Minibinder design against Pseudomonas dTDP-4-dehydrorhamnose reductase

This site on Pseudomonas dTDP-4-dehydrorhamnose reductase posed a mixed chemical problem: a strand edge offering backbone hydrogen bonds ran between hydrophobic patches, with acidic and basic side chains close by. All structures and binding outcomes described here were computed, not measured.

Target sequence: MRATCPQHVLVRFGWLLDDSADGVLGRFLSRAKEPGELLLADDRRGNPTPVDDAARVIISVIKQLDCEAPLWGTYHYAGHEATTPLALGQALLTEARLLHPLAIESPTAQAHAARPDAAEEPQHAVLACKKILHTFGIKPRAWRAGLPSLLDRYYRHV

Starting binder, 65 residues: GPIVKPYYDLIIYPKGDMRFIREKSKPKKRFKLKKGQKISQDTAIKIINKLASDDNKDEEIEVKN

The predicted pose of the binder on its target:
């Protein structure tokens, strides 16, 4: 058997915000409809990446690979700017309640370091996106700008 | 519980062959475009949703009343 081609582009995405009902975000939004508390870390940082933005990146990479080689290598992509799960959760609830009634208006801070099973998450999951910008011309988008359409799709089809 | 995962890796090979890789998990998923098939926004969203949803087993949101 002959060796497979080693050429590839690897894209590492930051915190993906998917719009599926069964996903992590969908379960968070579903729980926000019921009384209680939503505990989110304020001692971790990362870059939210709405599904629409990640899709844009994939399309651009594929189109350029069809037209130009060699663009092989490892790249990072994530929405700007870095934030905490707590701040992301607050932004999500603020936008979501414009579309659907919620019982919980704000998440409650809980340090990630206090959680036994989540201890393996990196404290700083921030991604630098200079290589994908310089190579593919792909600029990071503000993740907050992607929230309305993400949530509109989630609620209109749930 | 956390509402995000730290990283998601997508590998794109020539001719639109794509594979999902996670640091700690198996299985890896494959998604392949046919030769000459152009990728639409809807198809790309499906790819990303599939990448994101495969790691939700380790995420729980703690509810405290």
């Amino acid at each position: 058997m002959r060796a497979t081609c080693p050429q590839h582009v690897l894209v590492r995405f930051g915190w993906l915000l998917d719009d599926s009902a069964d996903g992590v975000l969908g379960r968070f939004l579903s729980r926000a409809k019921e009384p209680g508390e939503l505990l989110l870390a304020d001692d971790r940082r990362g870059n939210p990446t709405p599904v629409d933005d990640a899709a844009r990146v994939i399309i651009s990479v594929i189109k350029q690979l069809d037209c130009e080689a060699p663009l092989w290598g490892t790249y990072h992509y994530a929405g700007h700017e870095a934030t905490t799960p707590l701040a992301l959760g607050q932004a999500l609830l603020t936008e979501a309640r414009l579309l659907h009634p919620l019982a919980i208006e704000s998440p409650t801070a809980q340090a990630h370091a206090a959680r036994p099973d989540a201890a393996e998450e990196p404290q700083h999951a921030v991604l630098a996106c200079k290589k994908i910008l310089h190579t593919f011309g792909i600029k990071p988008r503000a993740w907050r700008a992607g929230l309305p359409s993400l949530l509109d799709r989630y609620y209109r089809h749930v | 519980g956390p509402i995000v995962k730290p990283y998601y890796d997508l590998i794109i090979y020539p001719k639109g062959d794509m594979r999902f890789i996670r640091e700690k998990s198996k299985p890896k998923k494959r998604f392949k475009l046919k030769k000459g098939q152009k990728i639409s926004q809807d198809t790309a969203i499906k790819i990303i949703n599939k990448l994101a949803s495969d790691d939700n087993k380790d995420e729980e949101i703690e509810v405290k009343n």

The starting binder paired its first strand with that edge and set its N-terminal loop and helix against neighboring surfaces. Each design made swaps in the incumbent, the best binder so far, and was compared with it.

1. Val4, which rested against target Trp15, was swapped to Tyr. The predicted effect on binding was strongly favorable, and this design became the incumbent. Tyr4 kept the Trp15 contact, reached target Pro85 and hydrogen-bonded to target Glu121. The larger ring probably covered surface that valine could not reach.

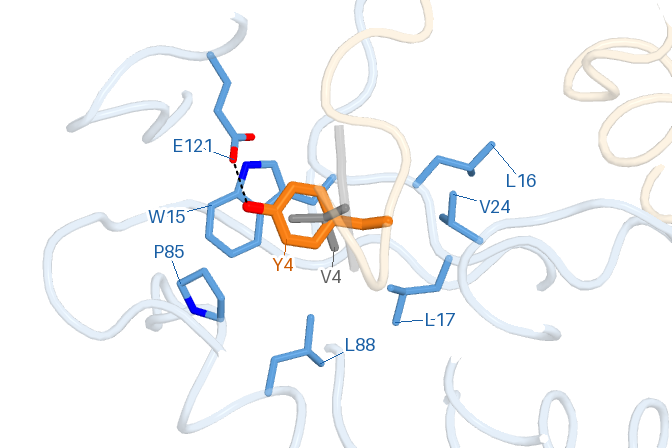
Val4 to Tyr, with the old side chain gray, the new one orange and target residues, including Trp15, Pro85 and Glu121, blue. These views use one predicted model apiece and draw its polar contacts as dashes; only those that persist from model to model count as bonds in the text.

2. Gly1 to Met came with Pro6 to Glu. Gly1 had grazed target Val24 and Glu121, and Pro6 lay against the latter. The computed verdict was favorable, and both swaps were carried forward. Met1 met target Phe28 and Arg31, while Glu6 made little contact and binder Tyr4 lost target Glu121. Added N-terminal packing may have helped, but neither swap was tested alone.

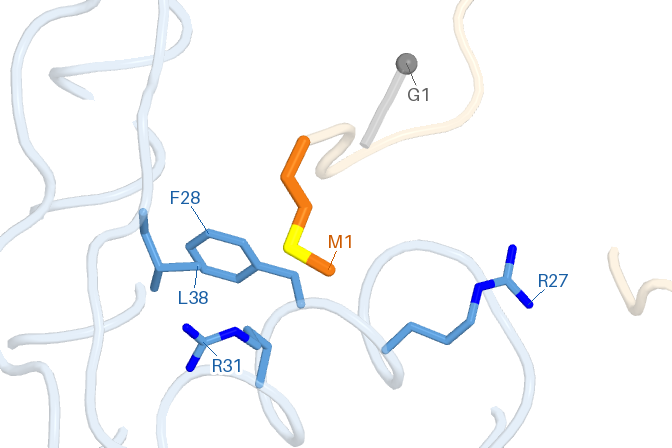
Gly1 to Met near target Phe28 and Arg31, with the old binder overlaid on the new pose.

3. Lys5 to Ile was paired with Glu6 to Ser. Lys5 had shared a backbone hydrogen bond with target Leu16, and Glu6 had brushed target Phe13 and Trp15. The change seemed to hurt predicted binding badly and was dropped. The pose shifted, and Ser6 bonded to the backbone of target Val11 and Phe13, previously the partners of binder Leu10 and Tyr8. This suggested that the strand had slipped out of register.

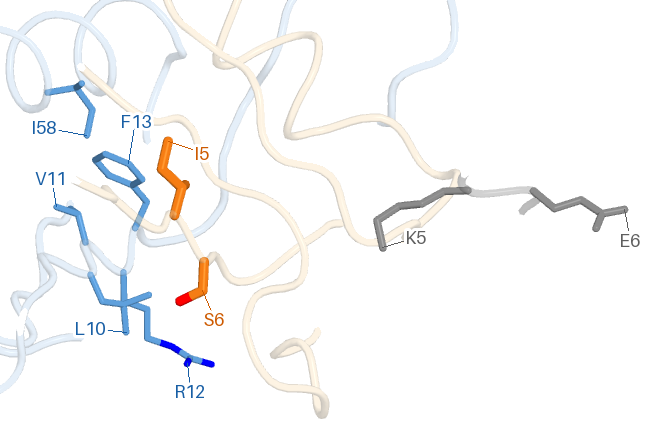
Lys5 to Ile and Glu6 to Ser near target Val11, Phe13 and Ile58, with the old binder overlaid on the new pose.

4. Tyr7 to Arg accompanied Leu10 to Lys. Tyr7 had skimmed target Arg12, while Leu10 paired with the backbone of target Val11 and nestled against target Phe13 and Ile58. Predicted binding was far weaker, and the incumbent stayed. No reliable pose emerged. Placing lysine on a hydrophobic patch was a plausible cost, though the arginine may have contributed.

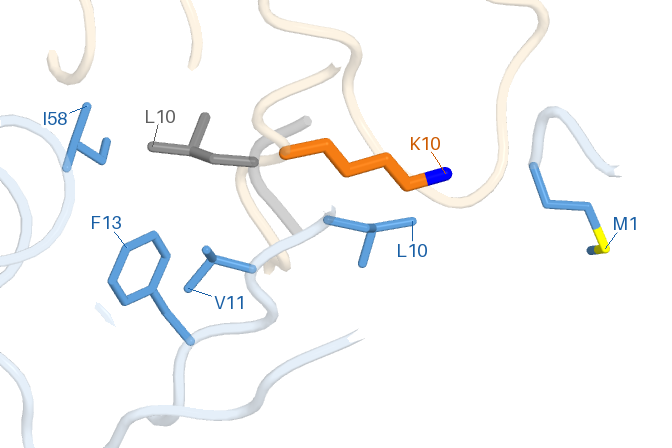
Leu10 to Lys beside target Val11, Phe13 and Ile58.

5. Ile3 to Leu came with Gln41 to Glu. Ile3 had sat among target Phe28, Leu40, Pro85 and Leu88, and Gln41 hydrogen-bonded to the backbone of target Asp52. Modelled affinity fell far below the incumbent's, and both swaps were dropped. Leu3 kept the same partners, Glu41 put negative charge near Asp52, and binder Arg19 lost its salt bridge to target Asp66. These contacts did not pin the loss on either swap.

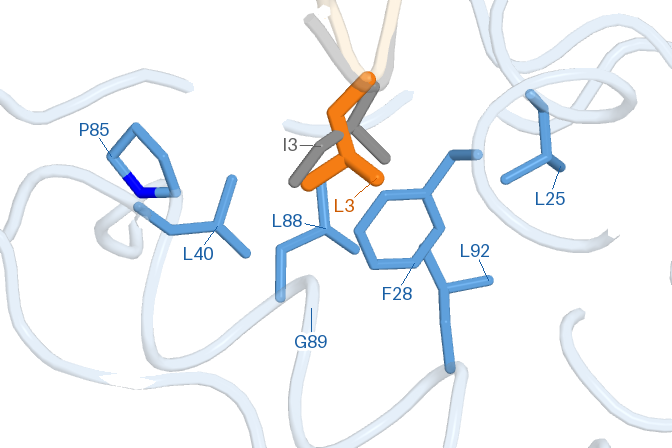
Ile3 to Leu among target Phe28, Leu40, Pro85 and Leu88.

6. Leu33, which leaned on target Ile62, was swapped to Phe. Predicted target engagement was comparable to the incumbent's, so leucine stayed. Phe33 met the same residue, and its extra bulk apparently added nothing useful.

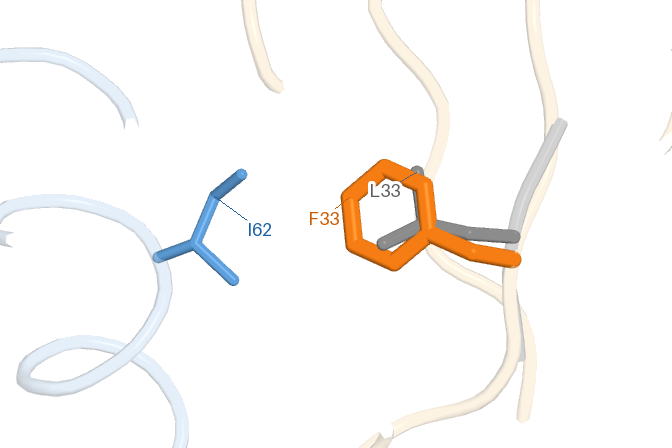
Leu33 to Phe beside target Ile62.

7. Ser40, in marginal contact with target Ile59, was swapped to Gln. There was essentially no predicted effect, and the incumbent stood. Gln40 made equally little contact, probably because the position lay at the rim of the interface.

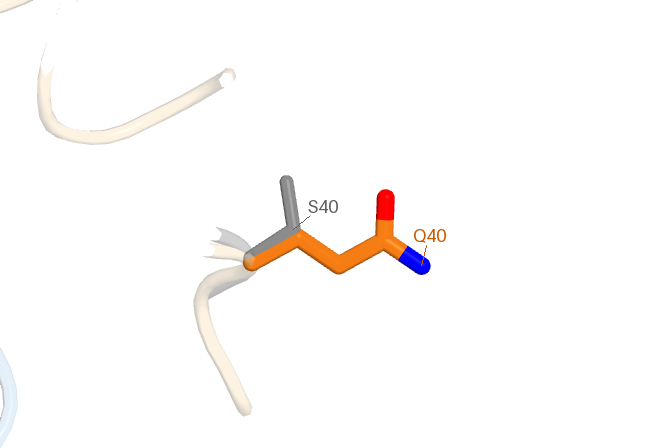
Ser40 to Gln, with no target residue near enough to draw.

8. Ile3 to Asn changed the residue seated among target Phe28, Leu40, Pro85 and Leu88. The computed verdict was strongly unfavorable, and isoleucine stayed. Asn3 left that pocket and only grazed target Asp117, while binder Lys5 lost its backbone bond to target Leu16. A polar amide probably could not anchor the loop in so hydrophobic a setting.

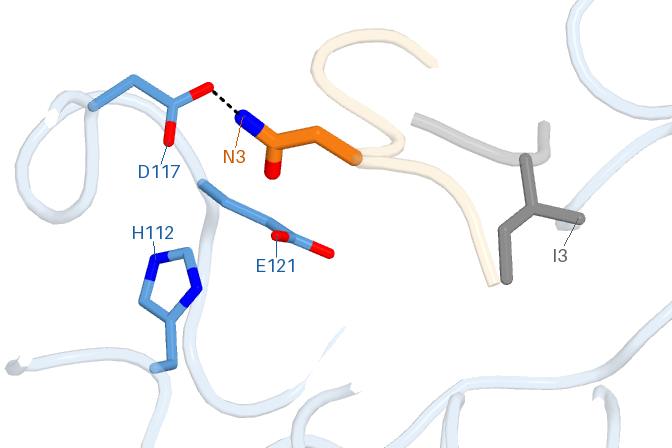
Ile3 to Asn near target His112, Asp117 and Glu121, with the old binder overlaid on the new pose.

9. Tyr4 to Arg was combined with Ser40 to Met. Tyr4 had covered target Trp15 and Pro85, while Ser40 scarcely reached target Ile59. The pair seemed to hurt modelled binding severely and was discarded. The pose moved, Arg4 lay near target Arg27, and binder Ile3 lost target Phe28 and Leu40. Met40 remained peripheral, so the lost ring and charge repulsion were the likelier causes.

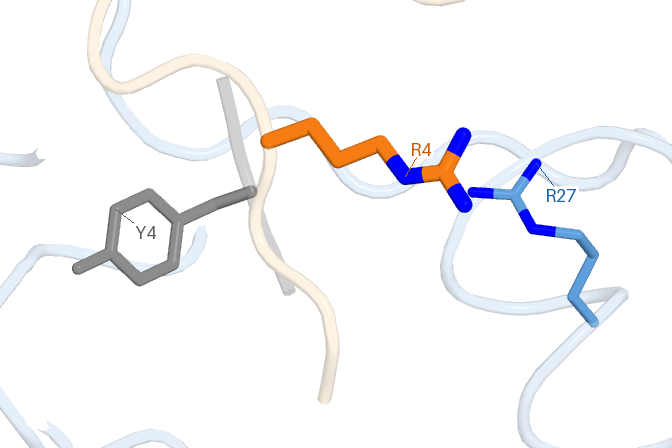
Tyr4 to Arg near target Arg27, with the old binder overlaid on the new pose.

10. Gln41 to Glu returned, now with Asn49 to Lys. Gln41 had hydrogen-bonded to target Asp52, and Asn49 to target Asp19. Predicted binding was about the same, and neither swap was kept. Lys49 formed a salt bridge with Asp19 but approached target Arg153, while Glu41 again sat near Asp52. Attraction and repulsion may have cancelled, and Glu41 was evidently not always costly.

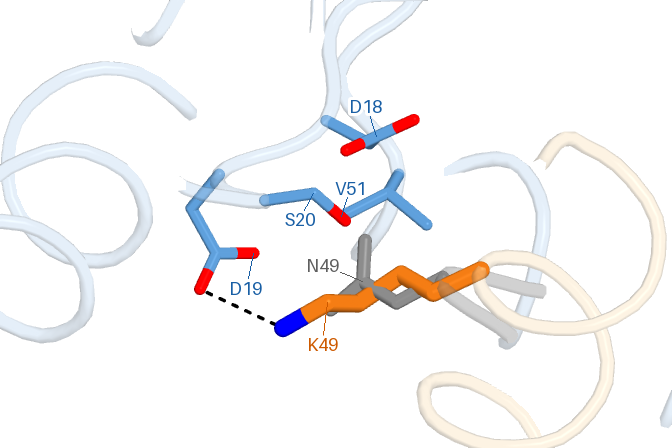
Asn49 to Lys beside target Asp18, Asp19 and Ser20.

11. Tyr8 to Leu came with Arg19 to Trp. Tyr8 had paired with the backbone of target Phe13 and touched target Leu16, while Arg19 formed a salt bridge with target Asp66. Predicted affinity was higher, making this design the incumbent. Leu8 preserved both contacts. Trp19 lay against target Leu65 and Trp72 and hydrogen-bonded to Asp66, and binder Glu6 gained bonds to target Trp15 and Arg44. The indole's added packing was a plausible cause, although the swaps were not separated.

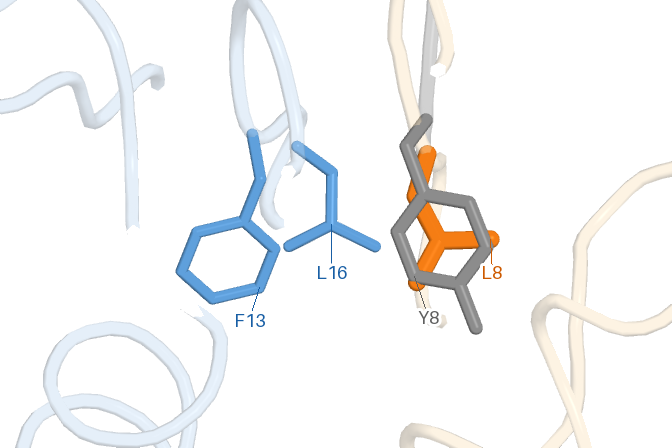
Tyr8 to Leu beside target Phe13 and Leu16.

12. Asp54, which made a backbone hydrogen bond to target Asp22 despite their like charges, was swapped to Leu. Computed engagement was comparable, so the incumbent remained. Leu54 only brushed target Asp22 and Arg27. Relief from repulsion may have offset the lost bond.

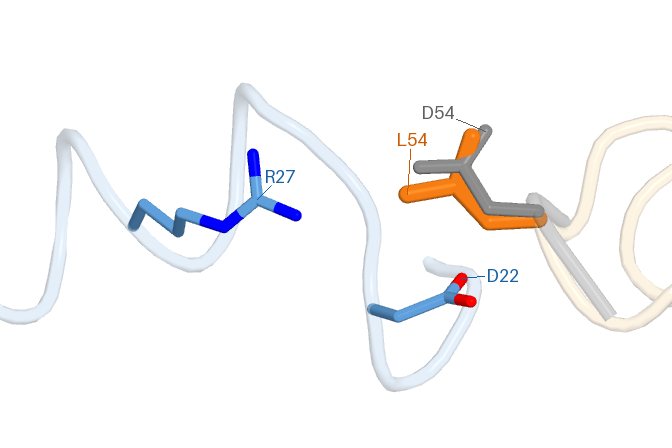
Asp54 to Leu near target Asp22 and Arg27.

13. Ile3 to Leu returned alongside Glu6 to Pro. Ile3 had occupied the pocket at target Phe28, while Glu6 paired with the backbone of target Trp15 and formed a salt bridge with target Arg44. The predicted effect was negligible, and neither swap was adopted. Leu3 kept the pocket and added target Leu92; Pro6 kept the backbone bond but lost the salt bridge. Leucine thus seemed tolerable, and the bridge dispensable, in this combination.

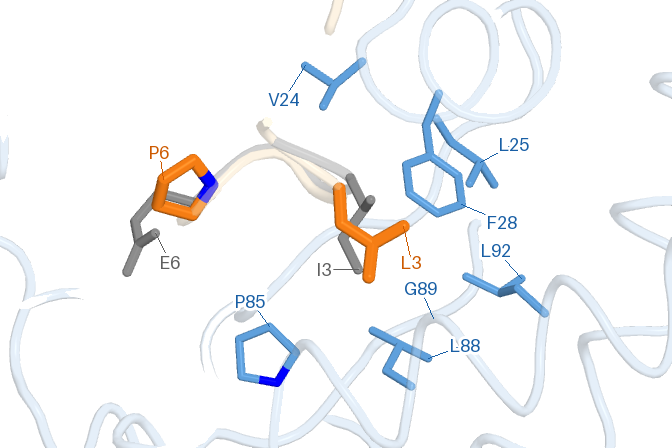
Ile3 to Leu and Glu6 to Pro, with target Phe28, Pro85, Leu88 and Leu92.

14. Leu10 to Phe was paired with Lys35 to Arg. Leu10 had rested on target Phe13 and Ile58, and Lys35 hardly reached target Asp66. The computed verdict was neutral, leaving the incumbent in place. Phe10 added side-chain contact with target Val11, binder Ile12 exchanged some partners, and Arg35 stayed peripheral. The patch appeared to accommodate the ring by repacking.

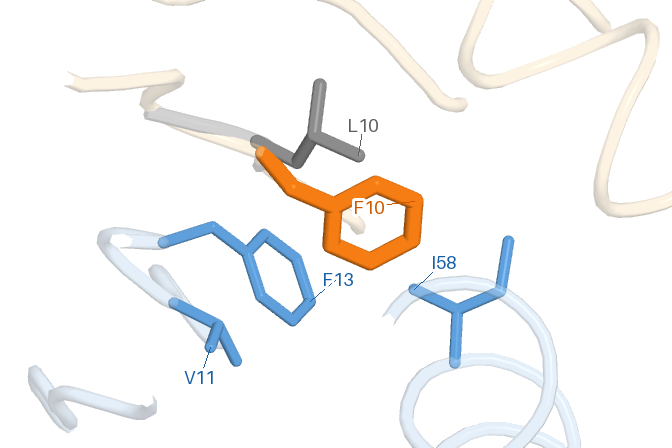
Leu10 to Phe beside target Val11, Phe13 and Ile58.

15. Met1, which touched target Phe28 and Arg31 and bonded to the backbone of target Leu39, was swapped to Gln. The change seemed to do little to predicted binding, so methionine stayed. Gln1 hydrogen-bonded to Arg31 and lay along target Leu38 and Leu39, perhaps replacing what was lost.

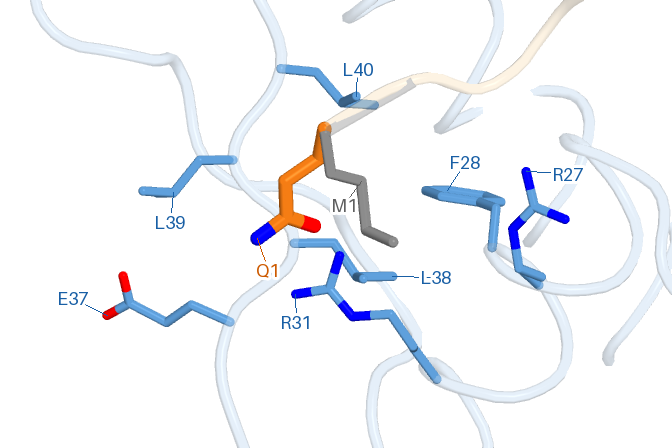
Met1 to Gln near target Phe28, Arg31, Leu38 and Leu39.

16. Lys35 to His came with Ile48 to Asn. Lys35 had skirted target Asp66, and Ile48 covered target Val51, Ala54 and Ala55. Modelled binding was about the same, and the incumbent stood. His35 remained marginal, and Asn48 kept only Val51. The contacts did not explain why the lost packing cost so little.

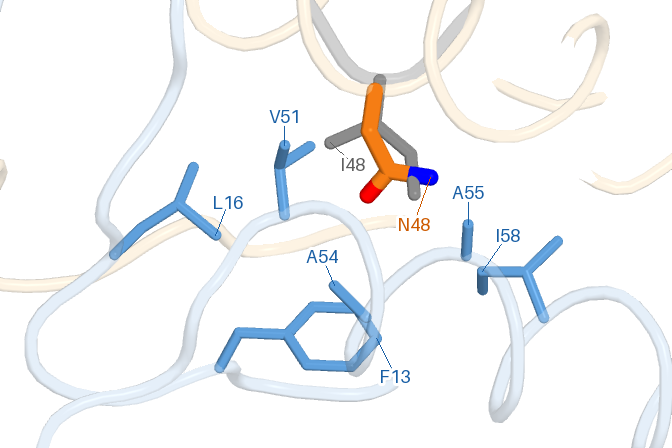
Ile48 to Asn near target Val51, Ala54 and Ala55.

Design 11 was the best overall, with a confidently modelled interface and far better predicted binding than the start. It carried Gly1 to Met, Val4 to Tyr, Pro6 to Glu, Tyr8 to Leu and Arg19 to Trp.

Final sequence: MPIYKEYLDLIIYPKGDMWFIREKSKPKKRFKLKKGQKISQDTAIKIINKLASDDNKDEEIEVKN

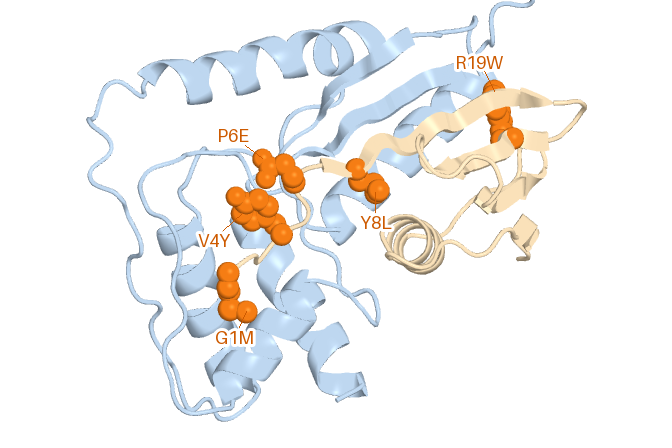
The final complex, with the target pale blue, the binder pale orange and side chains that differ from the start as orange spheres.

The predictions favored a binder whose residues 5 to 12 paired in register with the target's backbone from Leu16 to Val9, supported by hydrophobic side chains. They favored an aliphatic residue at binder position 3 for the pocket at target Phe28, tyrosine at 4 against target Trp15 and Pro85, and leucine or phenylalanine at 10 over target Phe13 and Ile58. Tryptophan at 19, beside target Leu65 and Trp72, was favored together with leucine at 8. Position 1 accepted methionine or glutamine, and the swaps tried at 33, 35, 40, 48, 49 and 54 brought no predicted gain. The predictions argued against asparagine at 3 and, from paired swaps only, against positive charge at 4 or at 7 and 10, Ile5 with Ser6, and Leu3 with Glu41.